# Fitting a nanobody to an acidic face of an anti-sigma factor antagonist

This site posed a mixed chemical problem. Its helices and loops carried many carboxylates, which are costly to strip of water, interspersed with hydrophobic side chains and exposed backbone. The target was an anti-sigma factor antagonist from Leptospiraceae, possibly a single domain of it, and the binder was a nanobody. All structures and shifts in binding described here were computed, and none was measured.

Target sequence: MDVQVKDDIRIIKFSGAILKVDSDEIEKELSKLTQSSVKKIILDLTKVHNICSTALGIFVATKRKLKPMNGDIKVIVVDEDLIQLFEITMLDKVFEIFPDLSAAMEGFQLDEEDSN

Starting nanobody: QVQLVESGGGLVQAGGSLRLSCAASGRPISVYDMGWFRQAPGKERDIVAAISNVGGRAYYADSVKGRFTISRDNAKNTVYLQMNSLKPEDTAVYYCNAGRNFGGGGPGVASWGQGTQVTVSS

Here is the predicted structure of the unmutated complex.
């Protein structure tokens, strides 16, 4: 799990399989971000091919914590099986999903423009 | 704000083909789910096809399945609708639409083109 910073956005990059054993670290790192002034998070799943339900639940909970702060969490997903997982579980109705980082960052820019 | 301009409409005989184009400017279409809608005289505007910004998944109205194909070219910032085996019932103004995550995870704001007329004669 790697964290990058661009402007006021935190980009969290995962790779391979996100398993239940990883979930405590993920929750800890996301809690640090939501307890700070960070309002904009991008989950970069471009190198991810599998995610456990516990980790998905943590991502949903993080979005809920950001909502009252006018924040959001956006997801980059490219793996076809993972895209299908988001569709079947209706997580594509929870998260705005994007094909690359540039598109996800543009999504936040559009949010700023729409709120003015 | 994304601006959309449709082209490729015209008059065609039944059984013929047309390819519609929707050129986008102002924003890359990679951020949007894209769709085609149509409105016949005296009718409501109905969905024809949509294509996801992720994975290129396409959705079609039952009336056009197997005859129409939606596609996108993010590098050219353009969306297409290939219309084959056209019927007089396909006569309508066709509109391109850009929306954010039609599945409901985003703000749902849509942008529309001005439309292009397709007329199918018997």
């Amino acid at each position: 799990m790697d964290v990058q910073v661009k402007d006021d956005i935190r980009i969290i990059k995962f790779s391979g399989a996100i398993l239940k054993v990883d979930s405590d670290e993920i929750e800890k790192e996301l809690s640090k971000l939501t307890q700070s002034s960070v309002k904009k998070i991008i989950l970069d799943l471009t190198k991810v091919h599998n995610i456990c339900s516990t980790a998905l639940g943590i991502f949903v909970a993080t979005k809920r914590k950001l909502k009252p702060m006018n924040g959001d969490i956006k997801v980059i997903v490219v793996d076809e099986d993972l895209i299908q997982l988001f569709e079947i579980t209706m997580l594509d109705k929870v998260f705005e999903i994007f094909p690359d980082l540039s598109a996800a960052m543009e999504g936040f820019q559009l949010d700023e423009e729409d709120s003015n | 704000q994304v601006q959309l301009v449709e082209s490729g409409g015209g008059l065609v005989q039944a059984g013929g083909s047309l390819r519609l184009s929707c050129a986008a400017s102002g924003r890359p279409i990679s951020v949007y789910d894209m769709g085609w809608f149509r409105q016949a005289p005296g009718k409501e505007r109905d969905i024809v096809a949509a294509i996801s910004n992720v994975g290129g998944r396409a959705y079609y109205a039952d009336s056009v399945k197997g005859r129409f194909t939606i596609s996108r070219d993010n590098a050219k910032n353009t969306v297409y609708l290939q219309m084959n085996s056209l019927k007089p019932e396909d006569t309508a103004v066709y509109y391109c639409n850009a929306g954010r995550n039609f599945g409901g995870g985003g703000p749902g704001v849509a942008s529309w083109g001005q439309g292009t007329q397709v007329t199918v004669s018997s």

Numbering runs sequentially along each chain, without an antibody scheme. Every change was made in the binder and compared with the baseline, the best design up to that point.

## Trial 1: Y32F

In CDR1, Y32 rested against the target's L110. Replacing it with phenylalanine left the ranking essentially unchanged, and the baseline stood. F32 kept the contact, so the hydroxyl seemed dispensable.

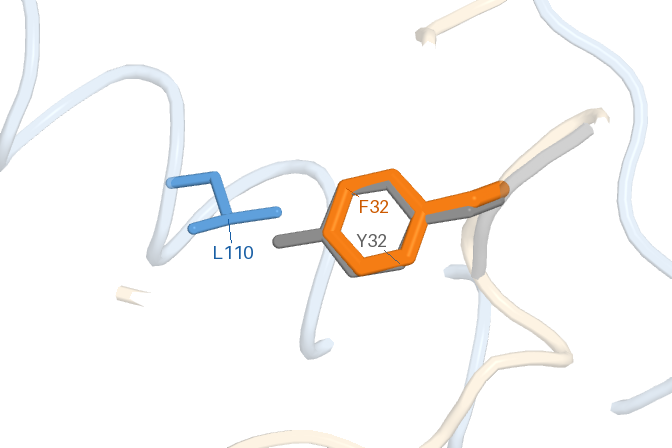
Y32F beside target L110, with the old side chain gray, the new one orange and target residues blue. In every panel, a dashed line is a polar contact in that particular model; the text follows the consensus of the predictions, so the two can differ.

## Trial 2: Y32E

The same ring on target L110 was exchanged for glutamate. The variant was far less likely to bind, by the model, and could not be placed reliably. A carboxylate probably suited neither the leucine nor the acidic surroundings.

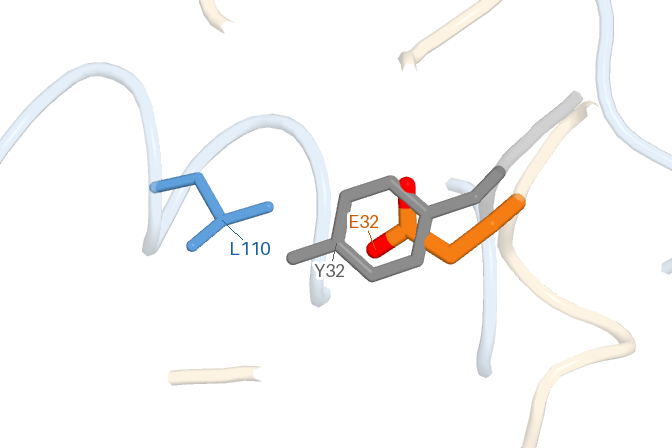
Y32E with target L110.

## Trial 3: Y32N+N101T+G104D

Besides Y32, this trial changed CDR3's N101, which hydrogen-bonded to the target's F95 backbone and lay against E96, and G104, which grazed target D92 and K93. It ranked much lower, with no dependable complex. Losing the ring, disturbing the hydrogen bond or adding an acid could each have contributed.

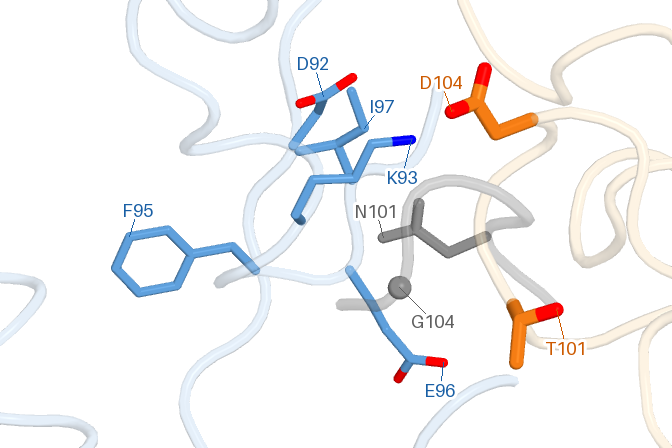
N101T+G104D near target D92, K93, F95 and E96.

## Trial 4: F102R

F102 in CDR3 had no lasting partner on the target. Arginine here was expected to enhance affinity, and the variant became the baseline. R102 formed salt bridges with target D111 and D114, apparently turning an idle position into a match for the site's charge.

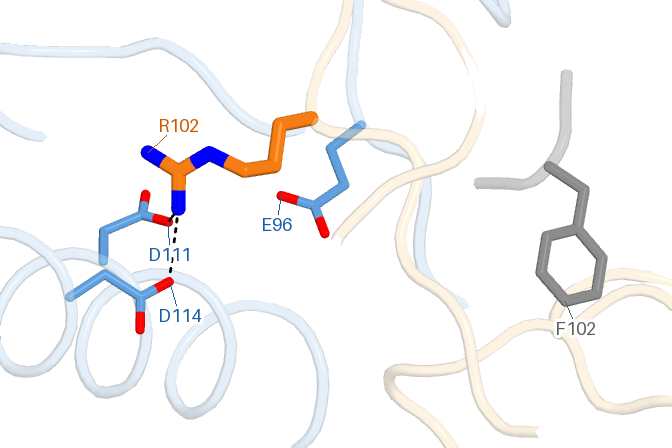
F102R with target E96, D111 and D114, the old binder superposed on the new pose.

## Trial 5: Y32R+G55Y+G105Q

Y32 now only brushed target L110, G55 in CDR2 skimmed target E80 and I83, and G105 in CDR3 made no regular contact. The ranking fell steeply, and the model found no convincing arrangement. Such sparse contacts did not explain the loss, though replacing glycines may have strained the loops.

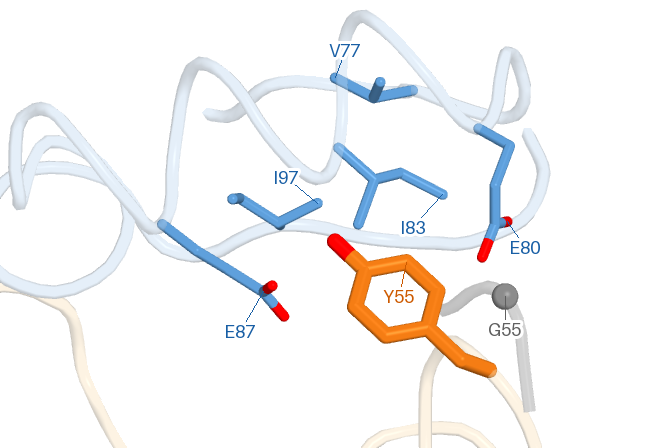
G55Y near target E80, I83 and E87.

## Trial 6: V31L+R100M+G104D

V31 in CDR1 nestled among target F98, A103, E106 and L110. In CDR3, R100 paired with target E96 and D111, hydrogen-bonded to the G107 backbone and leaned on L110, while G104 bonded backbone to backbone with target K93. The changes were expected to reduce affinity greatly, and the binding mode became uncertain. Methionine could not replace arginine's polar network, although crowding at 31 or the new acid might also have mattered.

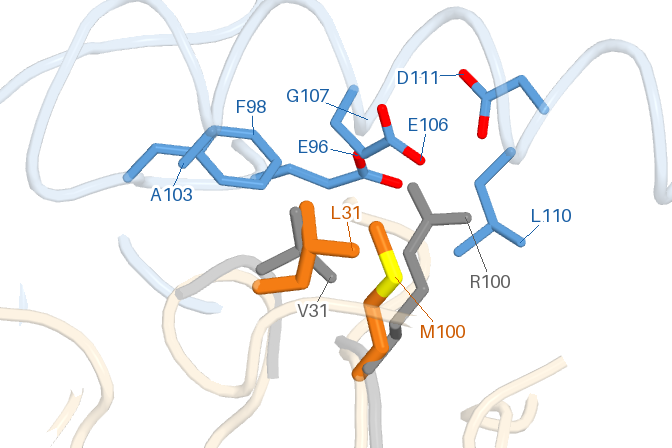
V31L+R100M among target E96, F98, A103, E106, L110 and D111.

## Trial 7: P28R

P28 in CDR1 lay against target E106. With arginine there, the design ranked about level and was not kept. R28 touched the same glutamate without forming a salt bridge, so proximity to an acid was apparently not enough.

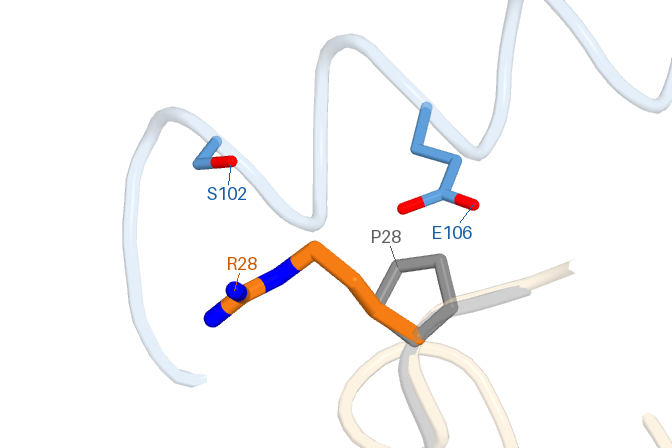
P28R beside target S102 and E106.

## Trial 8: Y32F

This change was repeated with binder R102 present and Y32 at the fringe of target L110. Predicted affinity again hardly moved, and tyrosine stayed. F32 sat more fully on the leucine, to no evident benefit.

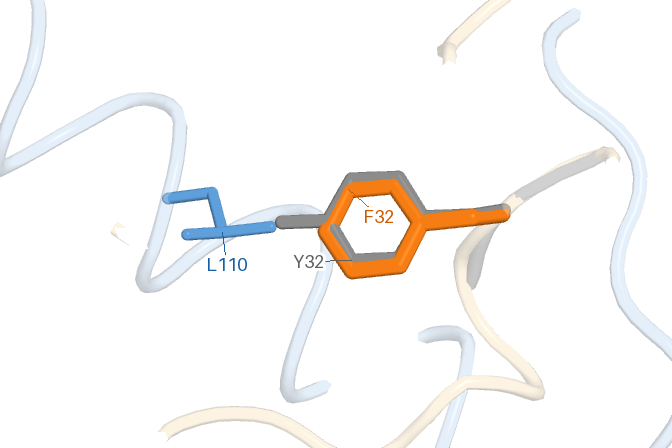
Y32F next to target L110.

## Trial 9: R27V+Y32Q

R27 in CDR1 formed salt bridges with target E106 and E113 and lay along L110, which Y32 grazed. By the model, the pair made binding much less likely, leaving no trustworthy pose. Either the lost charge or the lost ring could have been responsible.

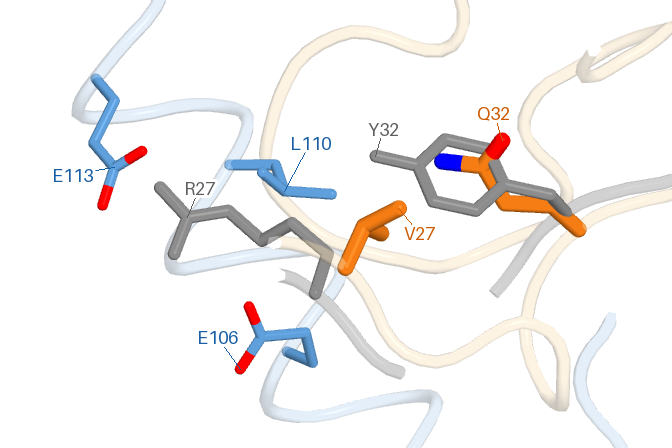
R27V+Y32Q, superposed on the earlier pose, with target E106, L110 and E113.

## Trial 10: P28R+G104L+G106P

P28 contacted target E106, G104 held its backbone bond to target K93, and G106 in CDR3 had no consistent partner. This combination ranked higher and was carried forward. R28 only brushed the glutamate, and neither L104 nor P106 engaged the target steadily, so contacts did not explain the gain. Since P28R alone had been neutral, a less flexible CDR3 was one possibility.

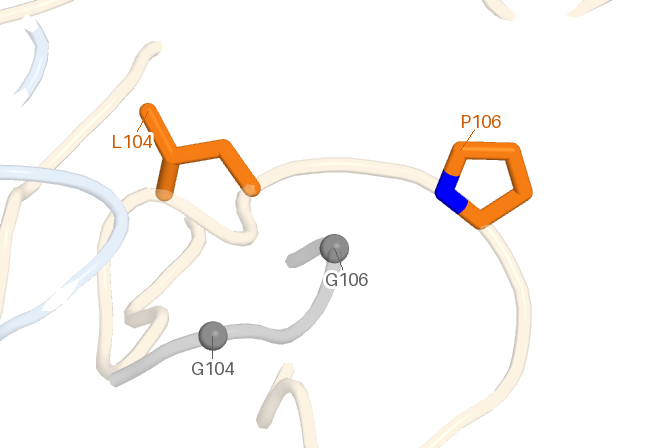
G104L+G106P, the old binder superposed on the new pose, with no target residue close enough to draw.

## Trial 11: R28L+R100Y

R28 skimmed target E106, while R100 bridged to target E96, D111 and D114 despite the like charge of nearby K74. A large drop in affinity was predicted. L28 met target S102, binder L104 reached K93, and Y100 hydrogen-bonded to E96 while covering F98 and L110. The added packing probably could not make up for R100's salt bridges, though that change was not tested alone.

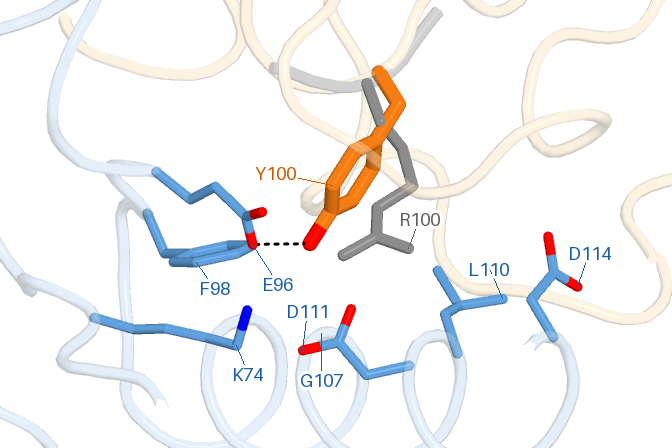
R100Y among target K74, E96, F98, L110, D111 and D114.

## Trial 12: G55Y+R57Q

In CDR2, G55 lay at the edge of target I83 and R57 formed a salt bridge with target E87. The variant ranked far below the baseline. Y55 settled against E80 and I83, but Q57 made only glancing contact with I83 and E87. The missing ion pair was a plausible cause, as was bulk at 55.

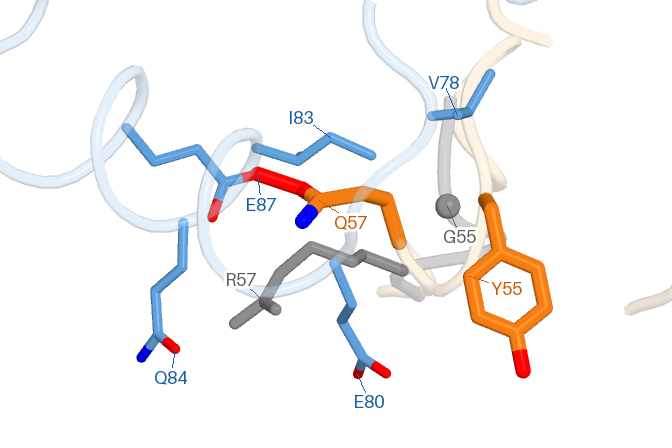
G55Y+R57Q near target E80, I83 and E87.

## Trial 13: I29L

I29 in CDR1 stayed largely clear of the target. Leucine left the design about as likely to bind, by the model, and was not adopted. L29 likewise found no partner, and a new salt bridge from binder R28 to target E106 brought no clear gain.

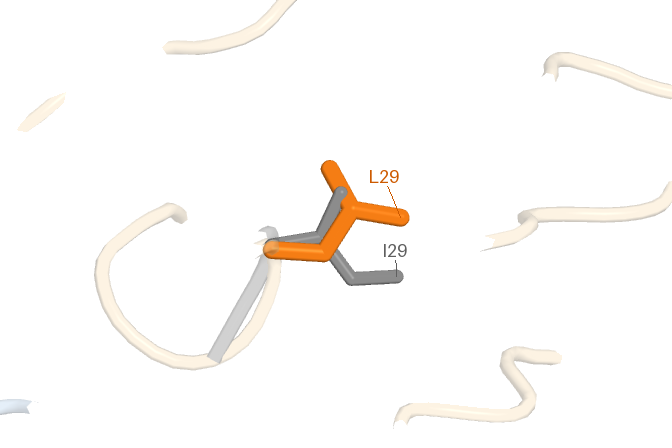
I29L, with no target residue near enough to show.

## Trial 14: Y32F+R102F

Y32 grazed target L110, and in this baseline R102 had shifted to pair with target D92 and rest on I97. The double change ranked lower. F32 met the leucine, F102 merely brushed target K93, and binder R27 lost its bridge to E106. Because Y32F had been neutral on earlier baselines, removing the arginine was the likelier cause.

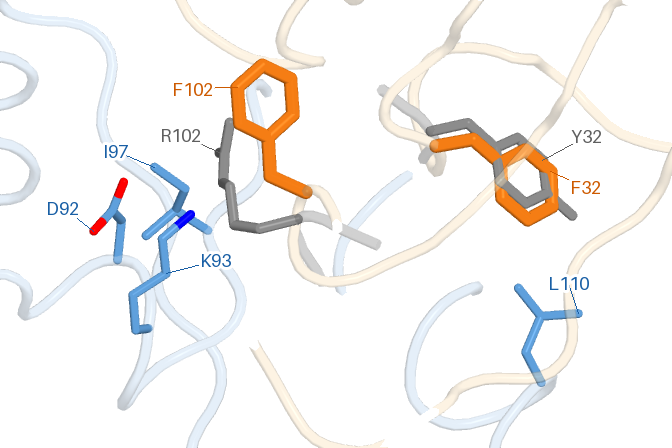
Y32F+R102F with target D92, K93, I97 and L110.

## Trial 15: S30I+P107E

S30 in CDR1 made faint contact with target P99 and A103, and P107 in CDR3 had no stable contact. These changes were expected to enhance affinity and entered the baseline. I30 fitted against P99 and A103, while E107 remained unengaged. Binder R28 now hydrogen-bonded to the side chain and backbone of target S102 and paired with E106, which R27 released. Better CDR1 packing was a reasonable explanation, but neither change was isolated.

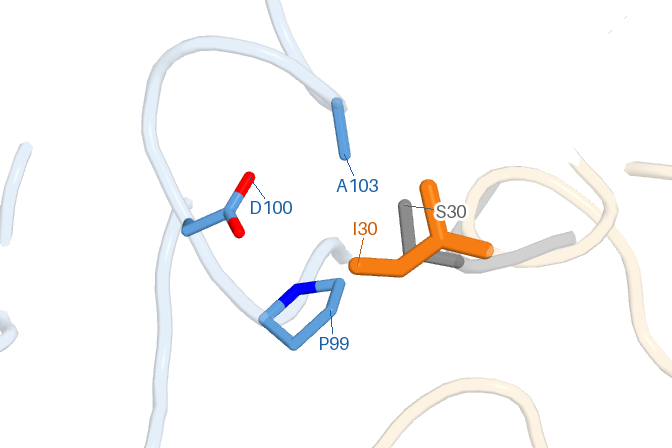
S30I beside target P99, D100 and A103.

## Trial 16: N53I+G55N

N53 in CDR2 hydrogen-bonded to the target's I97 backbone, and G55 skimmed target I83. Binding became far less likely, by the model. I53 lay on target F98 and P99, and N55 bonded to E80 and touched I83, but binder R28, I30 and V31 each lost contacts. Giving up the backbone bond or the glycine may have unseated CDR1.

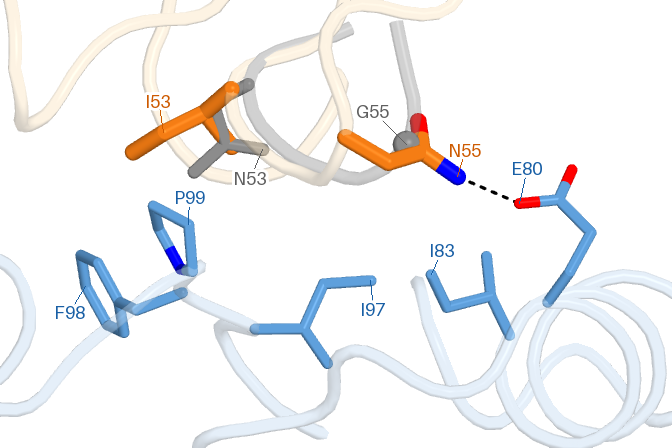
N53I+G55N with target E80, I83, I97, F98 and P99.

## Trial 17: R27W+I30K+V31A

R27 engaged target L110 and E113, I30 covered P99 and A103, and V31 met F98, A103 and E106. The trio ranked much lower. K30 gained a salt bridge to target D100 and a hydrogen bond to S102, but W27 only grazed E106, A31 no longer reached it, and binder R28 lost its polar contacts. The new ion pair seemingly could not offset the wider disruption.

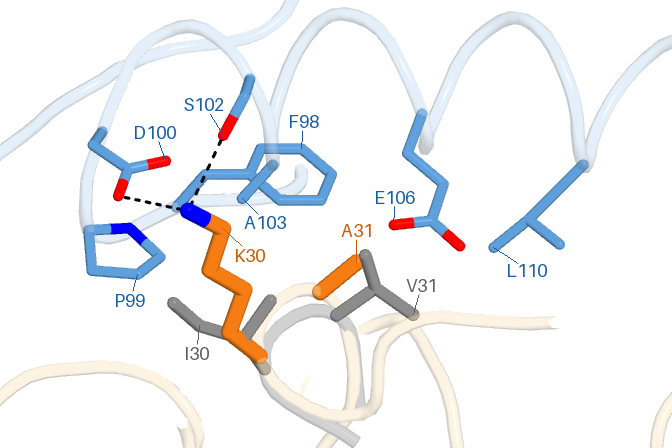
I30K+V31A among target F98, P99, D100, S102, A103 and E106.

## Trial 18: R100F+R102M

R100 held target E96, D111 and D114, and R102 held D92. Replacing both was expected to reduce affinity severely, and no reliable complex emerged. Hydrophobic side chains presumably left those acids without partners.

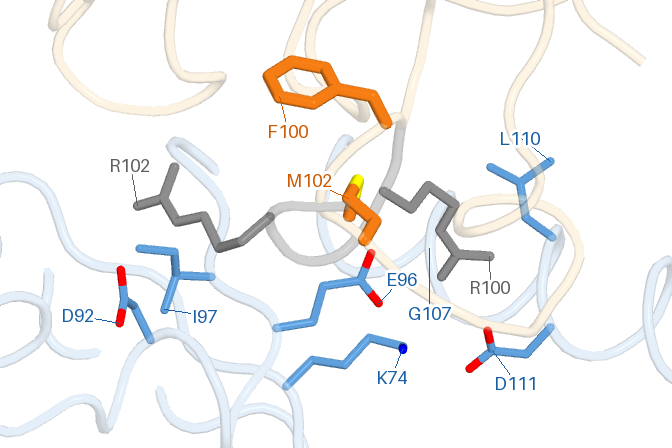
R100F+R102M, superposed on the earlier pose, with target D92, E96, I97, L110 and D111.

## The final design

The best design came from trial 15 and carried P28R+S30I+F102R+G104L+G106P+P107E. It ranked far above the start, with a confidently predicted interface.

Final nanobody: QVQLVESGGGLVQAGGSLRLSCAASGRRIIVYDMGWFRQAPGKERDIVAAISNVGGRAYYADSVKGRFTISRDNAKNTVYLQMNSLKPEDTAVYYCNAGRNRGLGPEGVASWGQGTQVTVSS

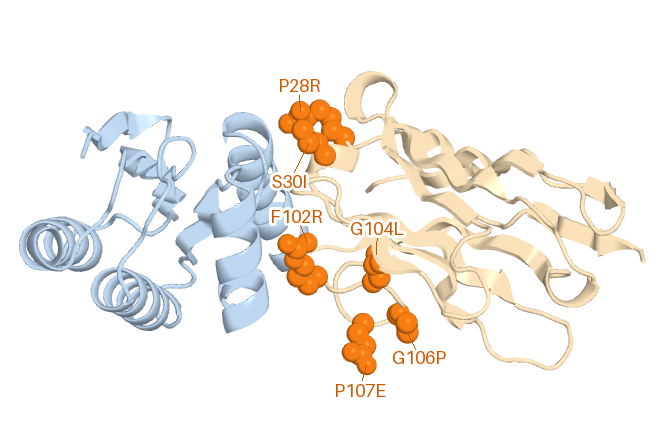
The final complex, with the target pale blue, the binder pale orange and changed side chains as orange spheres.

## What this target wants

The predictions favored arginines that reached the target's acids: binder R100 at E96, D111 and D114, R102 at D92, R57 at E87, R27 at E113 and R28 at E106. Only R102 showed a benefit in isolation, and R28 alone was neutral.

Between these charges, the favored design placed aliphatic side chains, with binder I30 and V31 over target F98, P99 and A103, and V54 against I83 and I97 to P99. It kept N53 bonded to the target's I97 backbone and N101 against E96. Binder position 32 accepted tyrosine or phenylalanine, and L104, P106 and E107 were retained without a clear contact role.

The model argued against glutamate at binder position 32. With less certainty, because the changes came in groups, it also disfavored other non-aromatic residues there, aspartate at 104, replacing G55 or N53, and trading the interface arginines for uncharged side chains.